A binder at this site has to satisfy two kinds of chemistry at once. On the target, a C-type lysozyme inhibitor domain-containing protein from Paracoccus, the strands mix nonpolar side chains with charged ones, while the adjoining loops are rich in small residues that leave polar backbone accessible. Covering the nonpolar surface means displacing water from some of those polar groups too.

The target sequence is: MTRHAAPILPLLLALAAPALAQPMLSLPLAPDATMTSVTHDCDDGRQVAATYVTSGDDALALVTLEDGPRIFVNVIAASGARYVSGALEWWTKGDQVTFIDAMSDADPVTCTARP

The starting binder is a nanobody (VHH): DVQLVESGGGLVQPGGSLRLSCAASGDIRGVLWMGWYRQAPGKQRELVATINVKGITDYADSVKGRFTISRDNAKNTVYLQMNSLRPEDTAVYYCNAYILTRSGRFPYYWGQGTLVTVSS

Backbone model:
Amino acid sequence: MTRHAAPILPLLLALAAPALAQPMLSLPLAPDATMTSVTHDCDDGRQVAATYVTSGDDALALVTLEDGPRIFVNVIAASGARYVSGALEWWTKGDQVTFIDAMSDADPVTCTARP
Amino acid sequence: DVQLVESGGGLVQPGGSLRLSCAASGDIRGVLWMGWYRQAPGKQRELVATINVKGITDYADSVKGRFTISRDNAKNTVYLQMNSLRPEDTAVYYCNAYILTRSGRFPYYWGQGTLVTVSS
Repeated sequence: MTRHAAPILPLLLALAAPALAQPMLSLPLAPDATMTSVTHDCDDGRQVAATYVTSGDDALALVTLEDGPRIFVNVIAASGARYVSGALEWWTKGDQVTFIDAMSDADPVTCTARP
Repeated sequence: DVQLVESGGGLVQPGGSLRLSCAASGDIRGVLWMGWYRQAPGKQRELVATINVKGITDYADSVKGRFTISRDNAKNTVYLQMNSLRPEDTAVYYCNAYILTRSGRFPYYWGQGTLVTVSS
């Protein structure tokens, strides 16, 4: 009578490091709200993604810049849709965008939305 | 801690001209844009013209070709040259400015308004 001893595999307990909490914002949107993501090709050689959010009378543009996403708020304009974030302007007219840094000596950049 | 002071309103005959001025003073690190709005009796306030620090202008269709906005960055002053005035241009004209303060805030300011009357 031969008994086979099964090998006991040691259980490795991995201690999970706590995840860093990021602050989040949840916004209730109106039933007619839209969210549209568009990639733009800029005259300075960059590709810039923007997500346009509308909700009733409110509008935002979430523009991904080199240092990360930036929130732009829609403001009144006579033509096109004008969005601002501090000293930055993101001004859309049709498929073209004028990107302006009011605190920089650089000329405005023209960006074109991809179809 | 920022003030907008409008001037240049008045009574003018149809076809005449006026020049409005708006000077910003106070806690100003930069003026990102300035502009003019108007409100006729019984109507909503409407955008007339804006100009930003790069000189980019934006005009309402009803004033294109007749009104010219300009700015003097050294004086933090915006001007509205109004030519070929019509009775429908009668309104209170308000200056508006988007300002960077020295504390790093981006407030909007409004002037008190200046009355323009176009009548025979």

Every structure and every statement about binding here comes from computation, with no experimental measurement behind it. Numbering is sequential along each chain and follows no antibody scheme.

In the starting model, the binder's CDR1 lies over target Val75, Arg82, Val84, Ala87 and Glu89. CDR2 reaches from the target loop around Ala78, across Trp91 and Ile100, to the loop around Ser104, and CDR3 meets target Gly86, Ala87 and Met103. Each variant is made from, and compared with, the best design so far, which I call the template.

The first variant changes lysine 54 to leucine in CDR2 and phenylalanine 106 to tryptophan in CDR3, and its predicted affinity is far lower. In the template, Lys54 lies against target Ile100 and Pro108 and hydrogen bonds to the backbone of Ser104 and Ala106, while binder Phe106 covers target Gly86 and Ala87. Leucine cannot supply those bonds and tryptophan needs more room, but the variant has no reliable docked structure, and either substitution could be responsible.

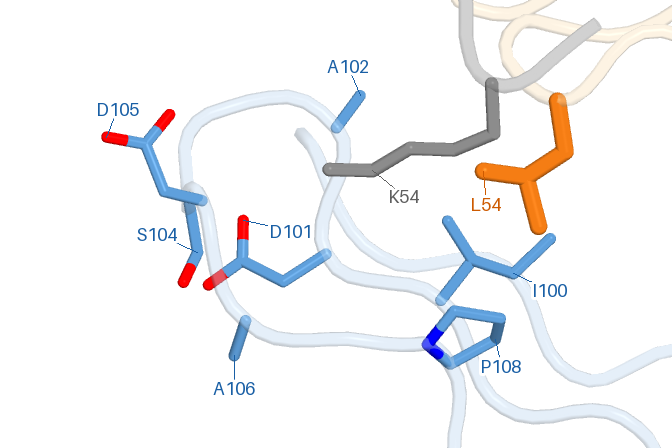
Lysine 54 to leucine near Ile100, Ser104, Ala106 and Pro108, with the old side chain gray, the new one orange and these target residues blue. Here and below, any dashes link polar atoms that lie close in one sampled model; the description keeps to bonds found in a majority of the models.

Changing aspartate 58 to threonine in CDR2 also lowers predicted affinity sharply. Asp58 rests against target Ala78 and Trp91, hydrogen bonding to the backbone of Ala78 and Ser79 and to the Ser79 side chain. The variant cannot be placed with confidence; a neutral, branched threonine probably cannot engage that loop as a carboxylate does.

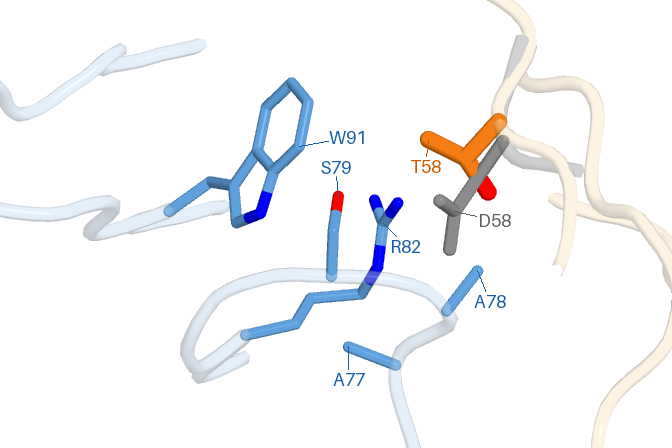
Aspartate 58 to threonine beside target Ala78, Ser79 and Trp91.

With valine 53 to serine in CDR2, predicted affinity is higher, and this variant becomes the template. Both side chains touch target Ala102, so the contacts do not explain the gain. A small polar residue may simply be more comfortable beside this loop.

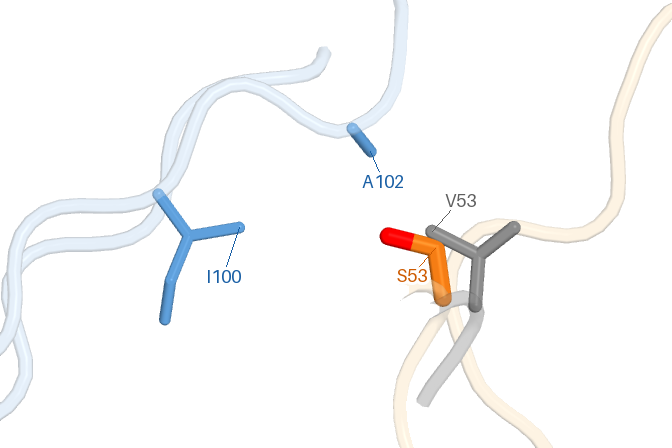
Valine 53 to serine near target Ile100 and Ala102.

Glycine 30 to alanine and tryptophan 33 to isoleucine, both in CDR1, together raise predicted affinity and are carried forward. Ala30 reaches target Met103, where glycine had no lasting contact, and Ile33 retains tryptophan's contact with target Arg82. Nearby, binder Thr50 gains a hydrogen bond to that arginine, and binder Ile56 settles against target Trp91. The smaller residue at 33 may let CDR2 seat better, though its effect cannot be separated from that of the added methyl group at 30.

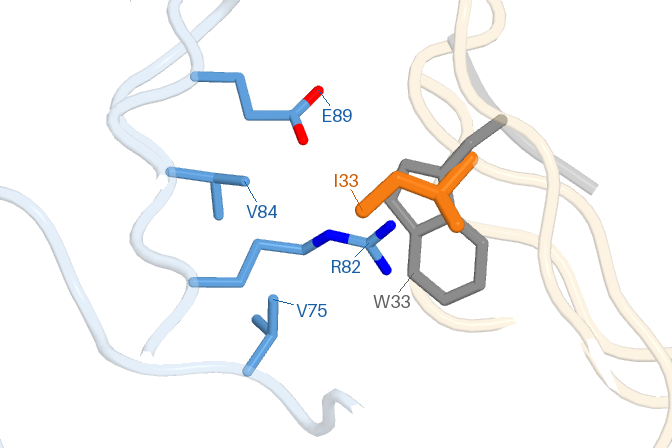
Tryptophan 33 to isoleucine among target Val75, Arg82, Val84 and Glu89.

In CDR3, leucine 100 to valine with tyrosine 108 to aspartate gives higher predicted affinity, and both join the template. Leu100 only grazes target Gly86 and Ala87, whereas Val100 sits against Ala87. Binder Tyr108 brushes target Val75 and Ile76, and the aspartate makes no persistent contact. Closer packing at 100 is a plausible cause, but so is replacing a little-used aromatic ring with a well-solvated group.

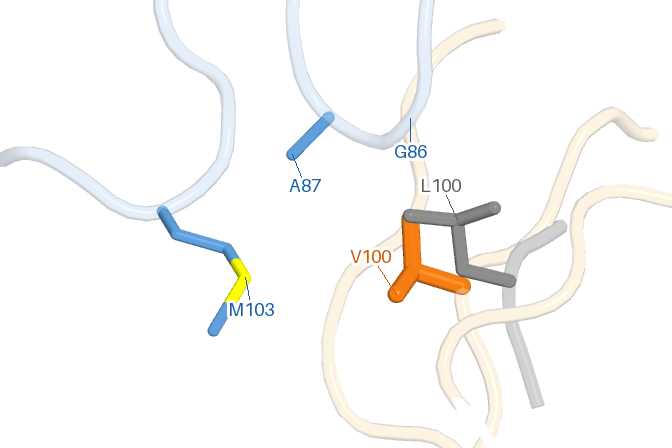
Leucine 100 to valine near target Gly86, Ala87 and Met103.

Aspartate 58 to asparagine makes predicted affinity far lower. The amide keeps the packing against target Ala78 and Trp91 and the bonds to the Ala78 backbone and Ser79 side chain, but loses the bond to the Ser79 backbone. New contacts from binder Tyr37 to target Ile76 and binder Phe106 to target Gly86 do not compensate. Since the shape hardly changes, I infer that this loop prefers a charged group with both oxygens accepting hydrogen bonds.

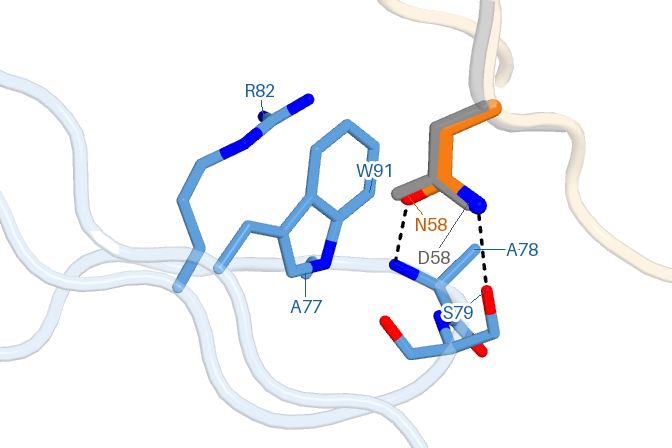
Aspartate 58 to asparagine beside target Ala78, Ser79 and Trp91.

For lysine 54 to glutamate, predicted affinity falls steeply. Glutamate still lies along target Ile100 and Pro108, and binder Tyr37 picks up target Ile76, but the bonds to the target backbone at Ser104 and Ala106 disappear. Lysine's ammonium group can donate to backbone carbonyls and a carboxylate cannot, which suggests that the tip of this side chain matters beyond the packing of its stem.

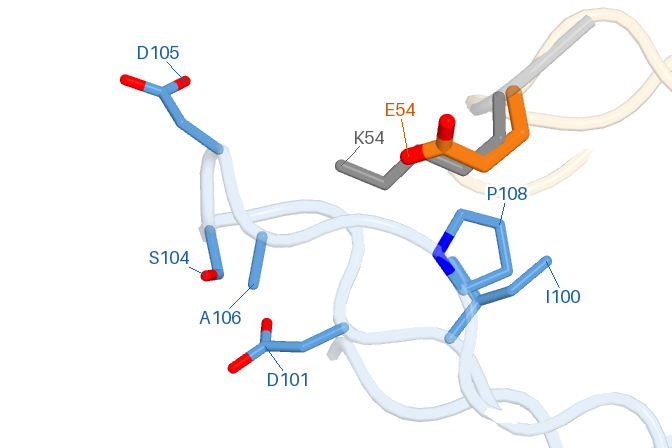
Lysine 54 to glutamate near target Ile100, Ser104, Ala106 and Pro108.

The variant with aspartate 58 to valine has much lower predicted affinity. No dependable complex emerges, but valine's side chain has no way to replace aspartate's hydrogen bonds to target Ala78 and Ser79. Taken with threonine and asparagine, it points to a specific need for the carboxylate.

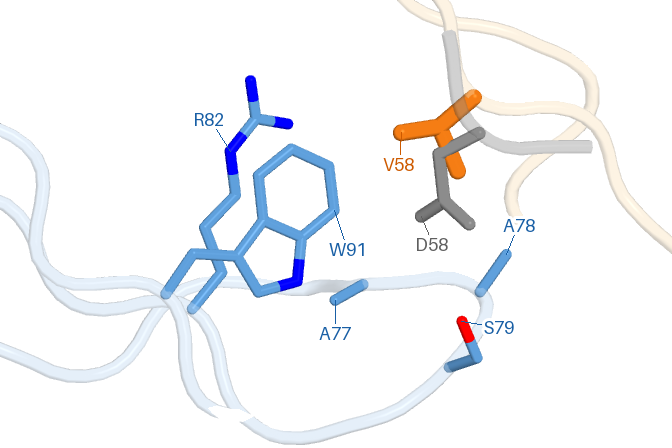
Aspartate 58 to valine beside target Ala78, Ser79 and Trp91.

Threonine 57 to valine in CDR2 leaves predicted affinity about the same, so the template keeps threonine. These similarly shaped residues make only glancing contact with target Trp91, and the hydroxyl appears to contribute little, despite its place next to the sensitive Asp58.

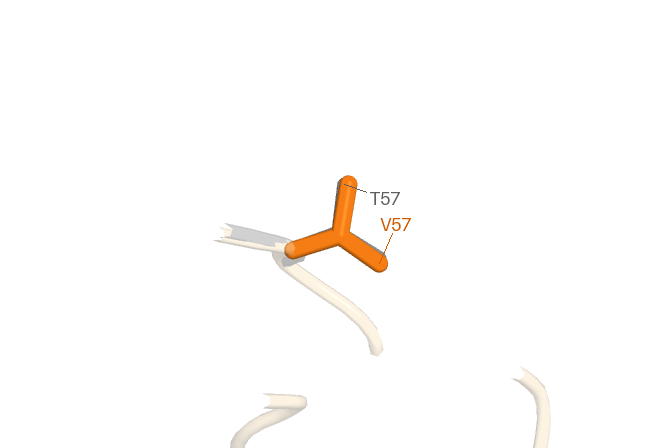
Threonine 57 to valine, with no target residue close enough to be drawn.

On changing threonine 50 to proline in CDR2, predicted affinity drops a long way. Proline touches target Ala78 but gives up the hydrogen bond to Arg82. Binder Ile33 also leaves target Arg82 and Glu89, and binder Asn52 loses its bond to Glu89. Contacts gained elsewhere, including a salt bridge from binder Asp58 to target Lys93, fail to offset this. Proline probably distorts the strand leading into CDR2, spreading the damage to its neighbours.

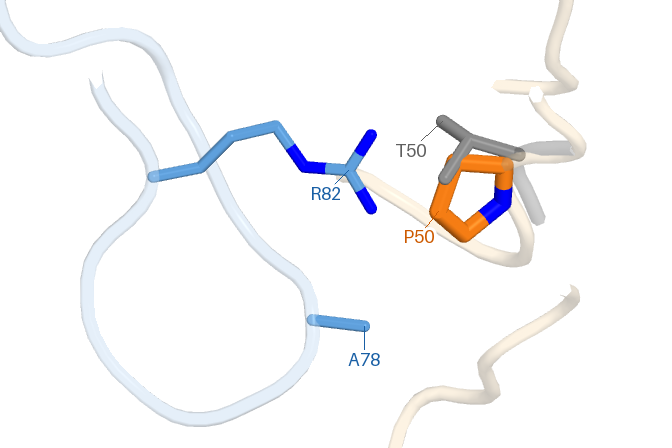
Threonine 50 to proline near target Ala78 and Arg82.

Phenylalanine 106 to serine in CDR3 yields higher predicted affinity and a new template. The phenyl ring, which by now rests on target Val84, gives way to a small residue that fits against target Gly86 and hydrogen bonds to its backbone. Glycine leaves its main chain accessible, so a short polar partner seems a better match here than a large hydrophobe.

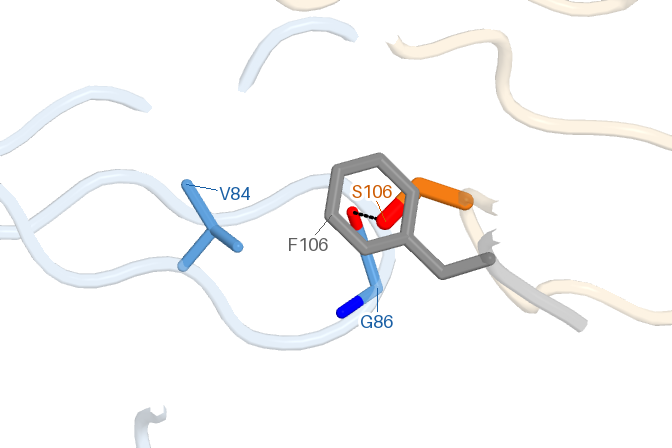
Phenylalanine 106 to serine near target Val84 and Gly86.

Combining valine 100 to tyrosine with serine 106 to threonine leaves predicted affinity essentially unchanged, and neither is kept. Threonine preserves serine's packing and backbone bond at target Gly86. Tyrosine extends valine's contact with target Ala87 to Gly86 and Met103, and binder Leu32 gains target Ala102. The wider coverage brings no evident benefit, although opposing effects could be cancelling.

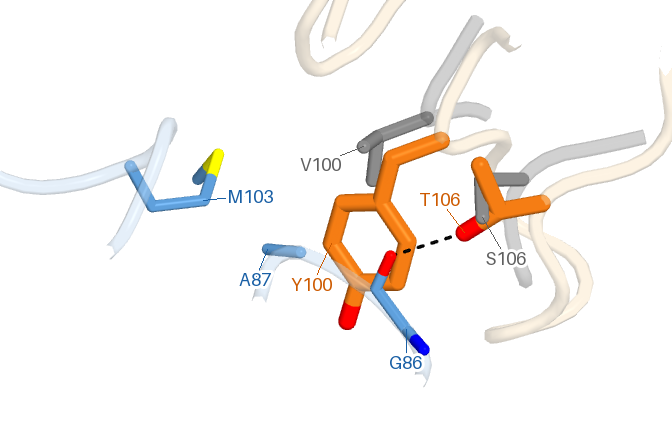
Valine 100 to tyrosine and serine 106 to threonine near target Gly86, Ala87 and Met103.

Tyrosine 98 to glutamate in CDR3 sends predicted affinity far lower. Packing against target Val75 is exchanged for a salt bridge to Arg82, and that arginine loses its bond to binder Thr50. Binder Leu47 and Ile56 also leave target Ile76 and Trp91, which binder Tyr37 and Ile33 take up. The new charge pair seems to compete with an existing arrangement while sacrificing useful nonpolar contact.

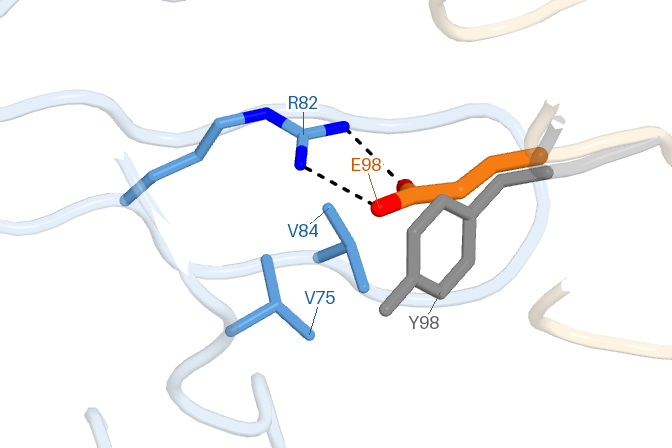
Tyrosine 98 to glutamate near target Val75, Arg82 and Val84.

A variant carrying arginine 102 to serine and serine 106 to tyrosine, both in CDR3, has lower predicted affinity. Neither residue at binder position 102 holds a contact with the target. Tyr106 still touches target Gly86 but lacks the backbone hydrogen bond, while binder Leu32 gains target Ala102. The missing bond is the likelier cause, though removing the arginine's charge may also count.

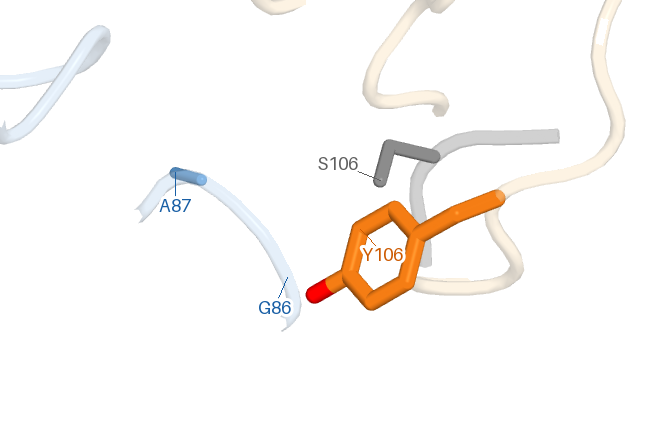
Serine 106 to tyrosine beside target Gly86 and Ala87.

With leucine 32 to asparagine in CDR1, predicted affinity is much lower. Leucine covers target Val84 and Ala87; asparagine keeps Ala87, leaves Val84 and bonds to the backbone of Gly86 and Leu88. Meanwhile binder Ser106 loses its hold on target Gly86, and binder Ala30 leaves target Ala102. The new hydrogen bonds apparently cost more in lost packing and displaced partners than they return.

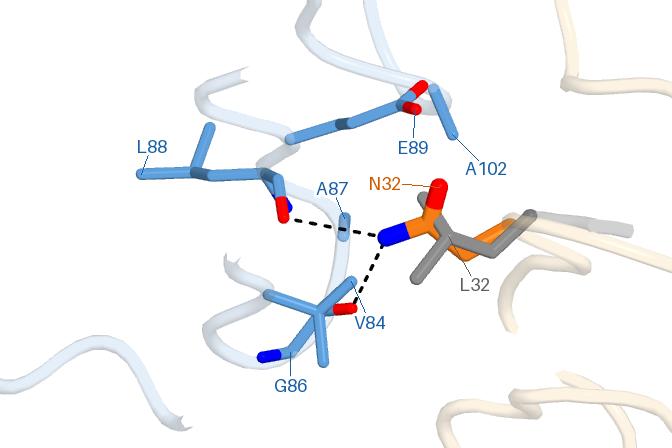
Leucine 32 to asparagine among target Val84, Gly86, Ala87 and Leu88.

Pairing tyrosine 59 to alanine in CDR2 with valine 100 to arginine in CDR3 greatly lowers predicted affinity. Binder position 59 only skims target Ala78 either way. Arg100 adds target Gly86 to the Ala87 contact and binder Tyr37 meets target Ile76, but binder Ala30 loses target Met103. These modest shifts do not readily explain so large a fall. Arginine may be costly to desolvate here, or Tyr59 may support the nanobody's own structure.

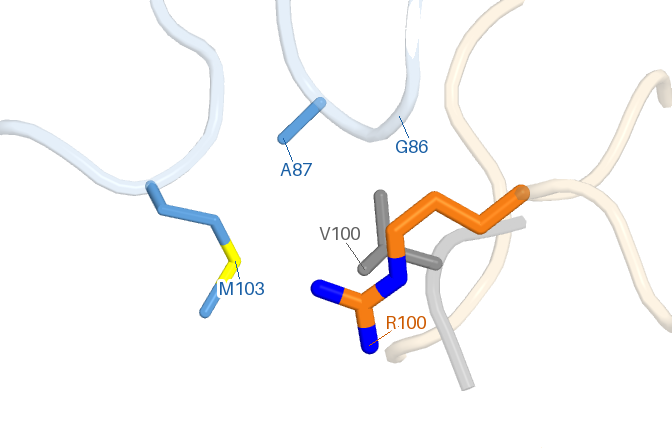
Valine 100 to arginine near target Gly86, Ala87 and Met103.

Threonine 50 to proline, this time with tyrosine 98 to serine, gives far lower predicted affinity. The substitutions remove the hydroxyl that bonds to target Arg82 and the ring that covers target Val75, and the modelled placement is too uncertain to interpret. Proline alone was already very damaging in an earlier template, so this says little about serine at 98.

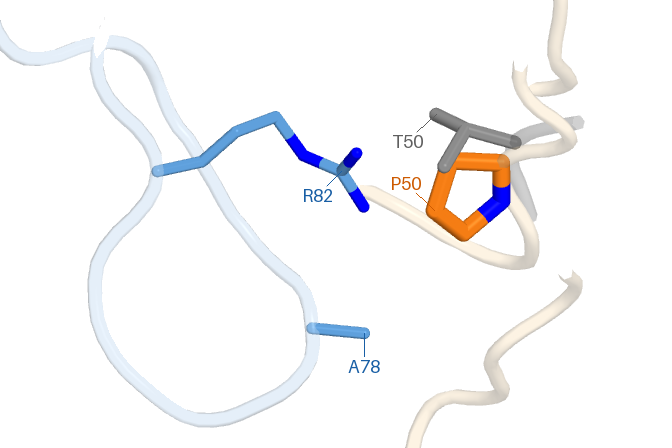
Threonine 50 to proline with target Ala78 and Arg82 alongside.

Arginine 29 to asparagine in CDR1 keeps predicted affinity roughly level, and the template retains arginine. Either side chain leans on target Met103, so this contact seems to need neither arginine's length nor its charge.

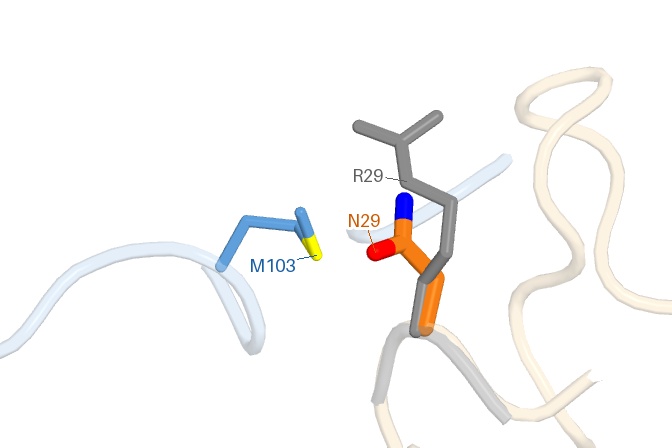
Arginine 29 to asparagine beside target Met103.

The best design overall is the template established by phenylalanine 106 to serine. It also carries glycine 30 to alanine, tryptophan 33 to isoleucine, valine 53 to serine, leucine 100 to valine and tyrosine 108 to aspartate. Its predicted affinity is far higher than that of the starting nanobody, and its interface is modelled with confidence.

Its sequence is: DVQLVESGGGLVQPGGSLRLSCAASGDIRAVLIMGWYRQAPGKQRELVATINSKGITDYADSVKGRFTISRDNAKNTVYLQMNSLRPEDTAVYYCNAYIVTRSGRSPDYWGQGTLVTVSS

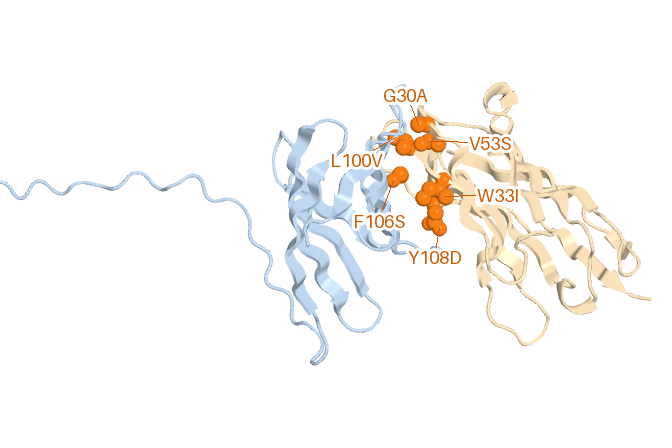
The whole final complex, with the target pale blue, the binder pale orange and the side chains that differ from the start as orange spheres.

Against this target, the predictions favor a binder that meets accessible loop backbone with well-matched polar side chains. That means aspartate at binder position 58 for target Ala78 and Ser79, lysine at 54 for target Ser104 and Ala106, and a small hydroxyl residue at 106 for target Gly86. On the strands, binder Thr50 and Asn52 offer neutral hydrogen bonding partners to target Arg82 and Glu89.

Around these bonds, the favored packing is mostly nonpolar: binder Leu32 on target Val84 and Ala87, Tyr98 on target Val75, Ile56 on target Trp91, and framework Leu47 along target Ile76 to Ala78. Compact residues do well at binder positions 30, 33, 53 and 100, although only Ser53 is tested alone, and positions 29 and 57 tolerate the substitutions tried.

The predictions argue against replacing the binder's carboxylate at 58, even with its amide, and against reversing the charge at 54, putting proline at 50 or placing an aromatic ring at 106. They also disfavor trading the packing at 32 or 98 for a new polar interaction, which in these models displaces bonds the interface already has.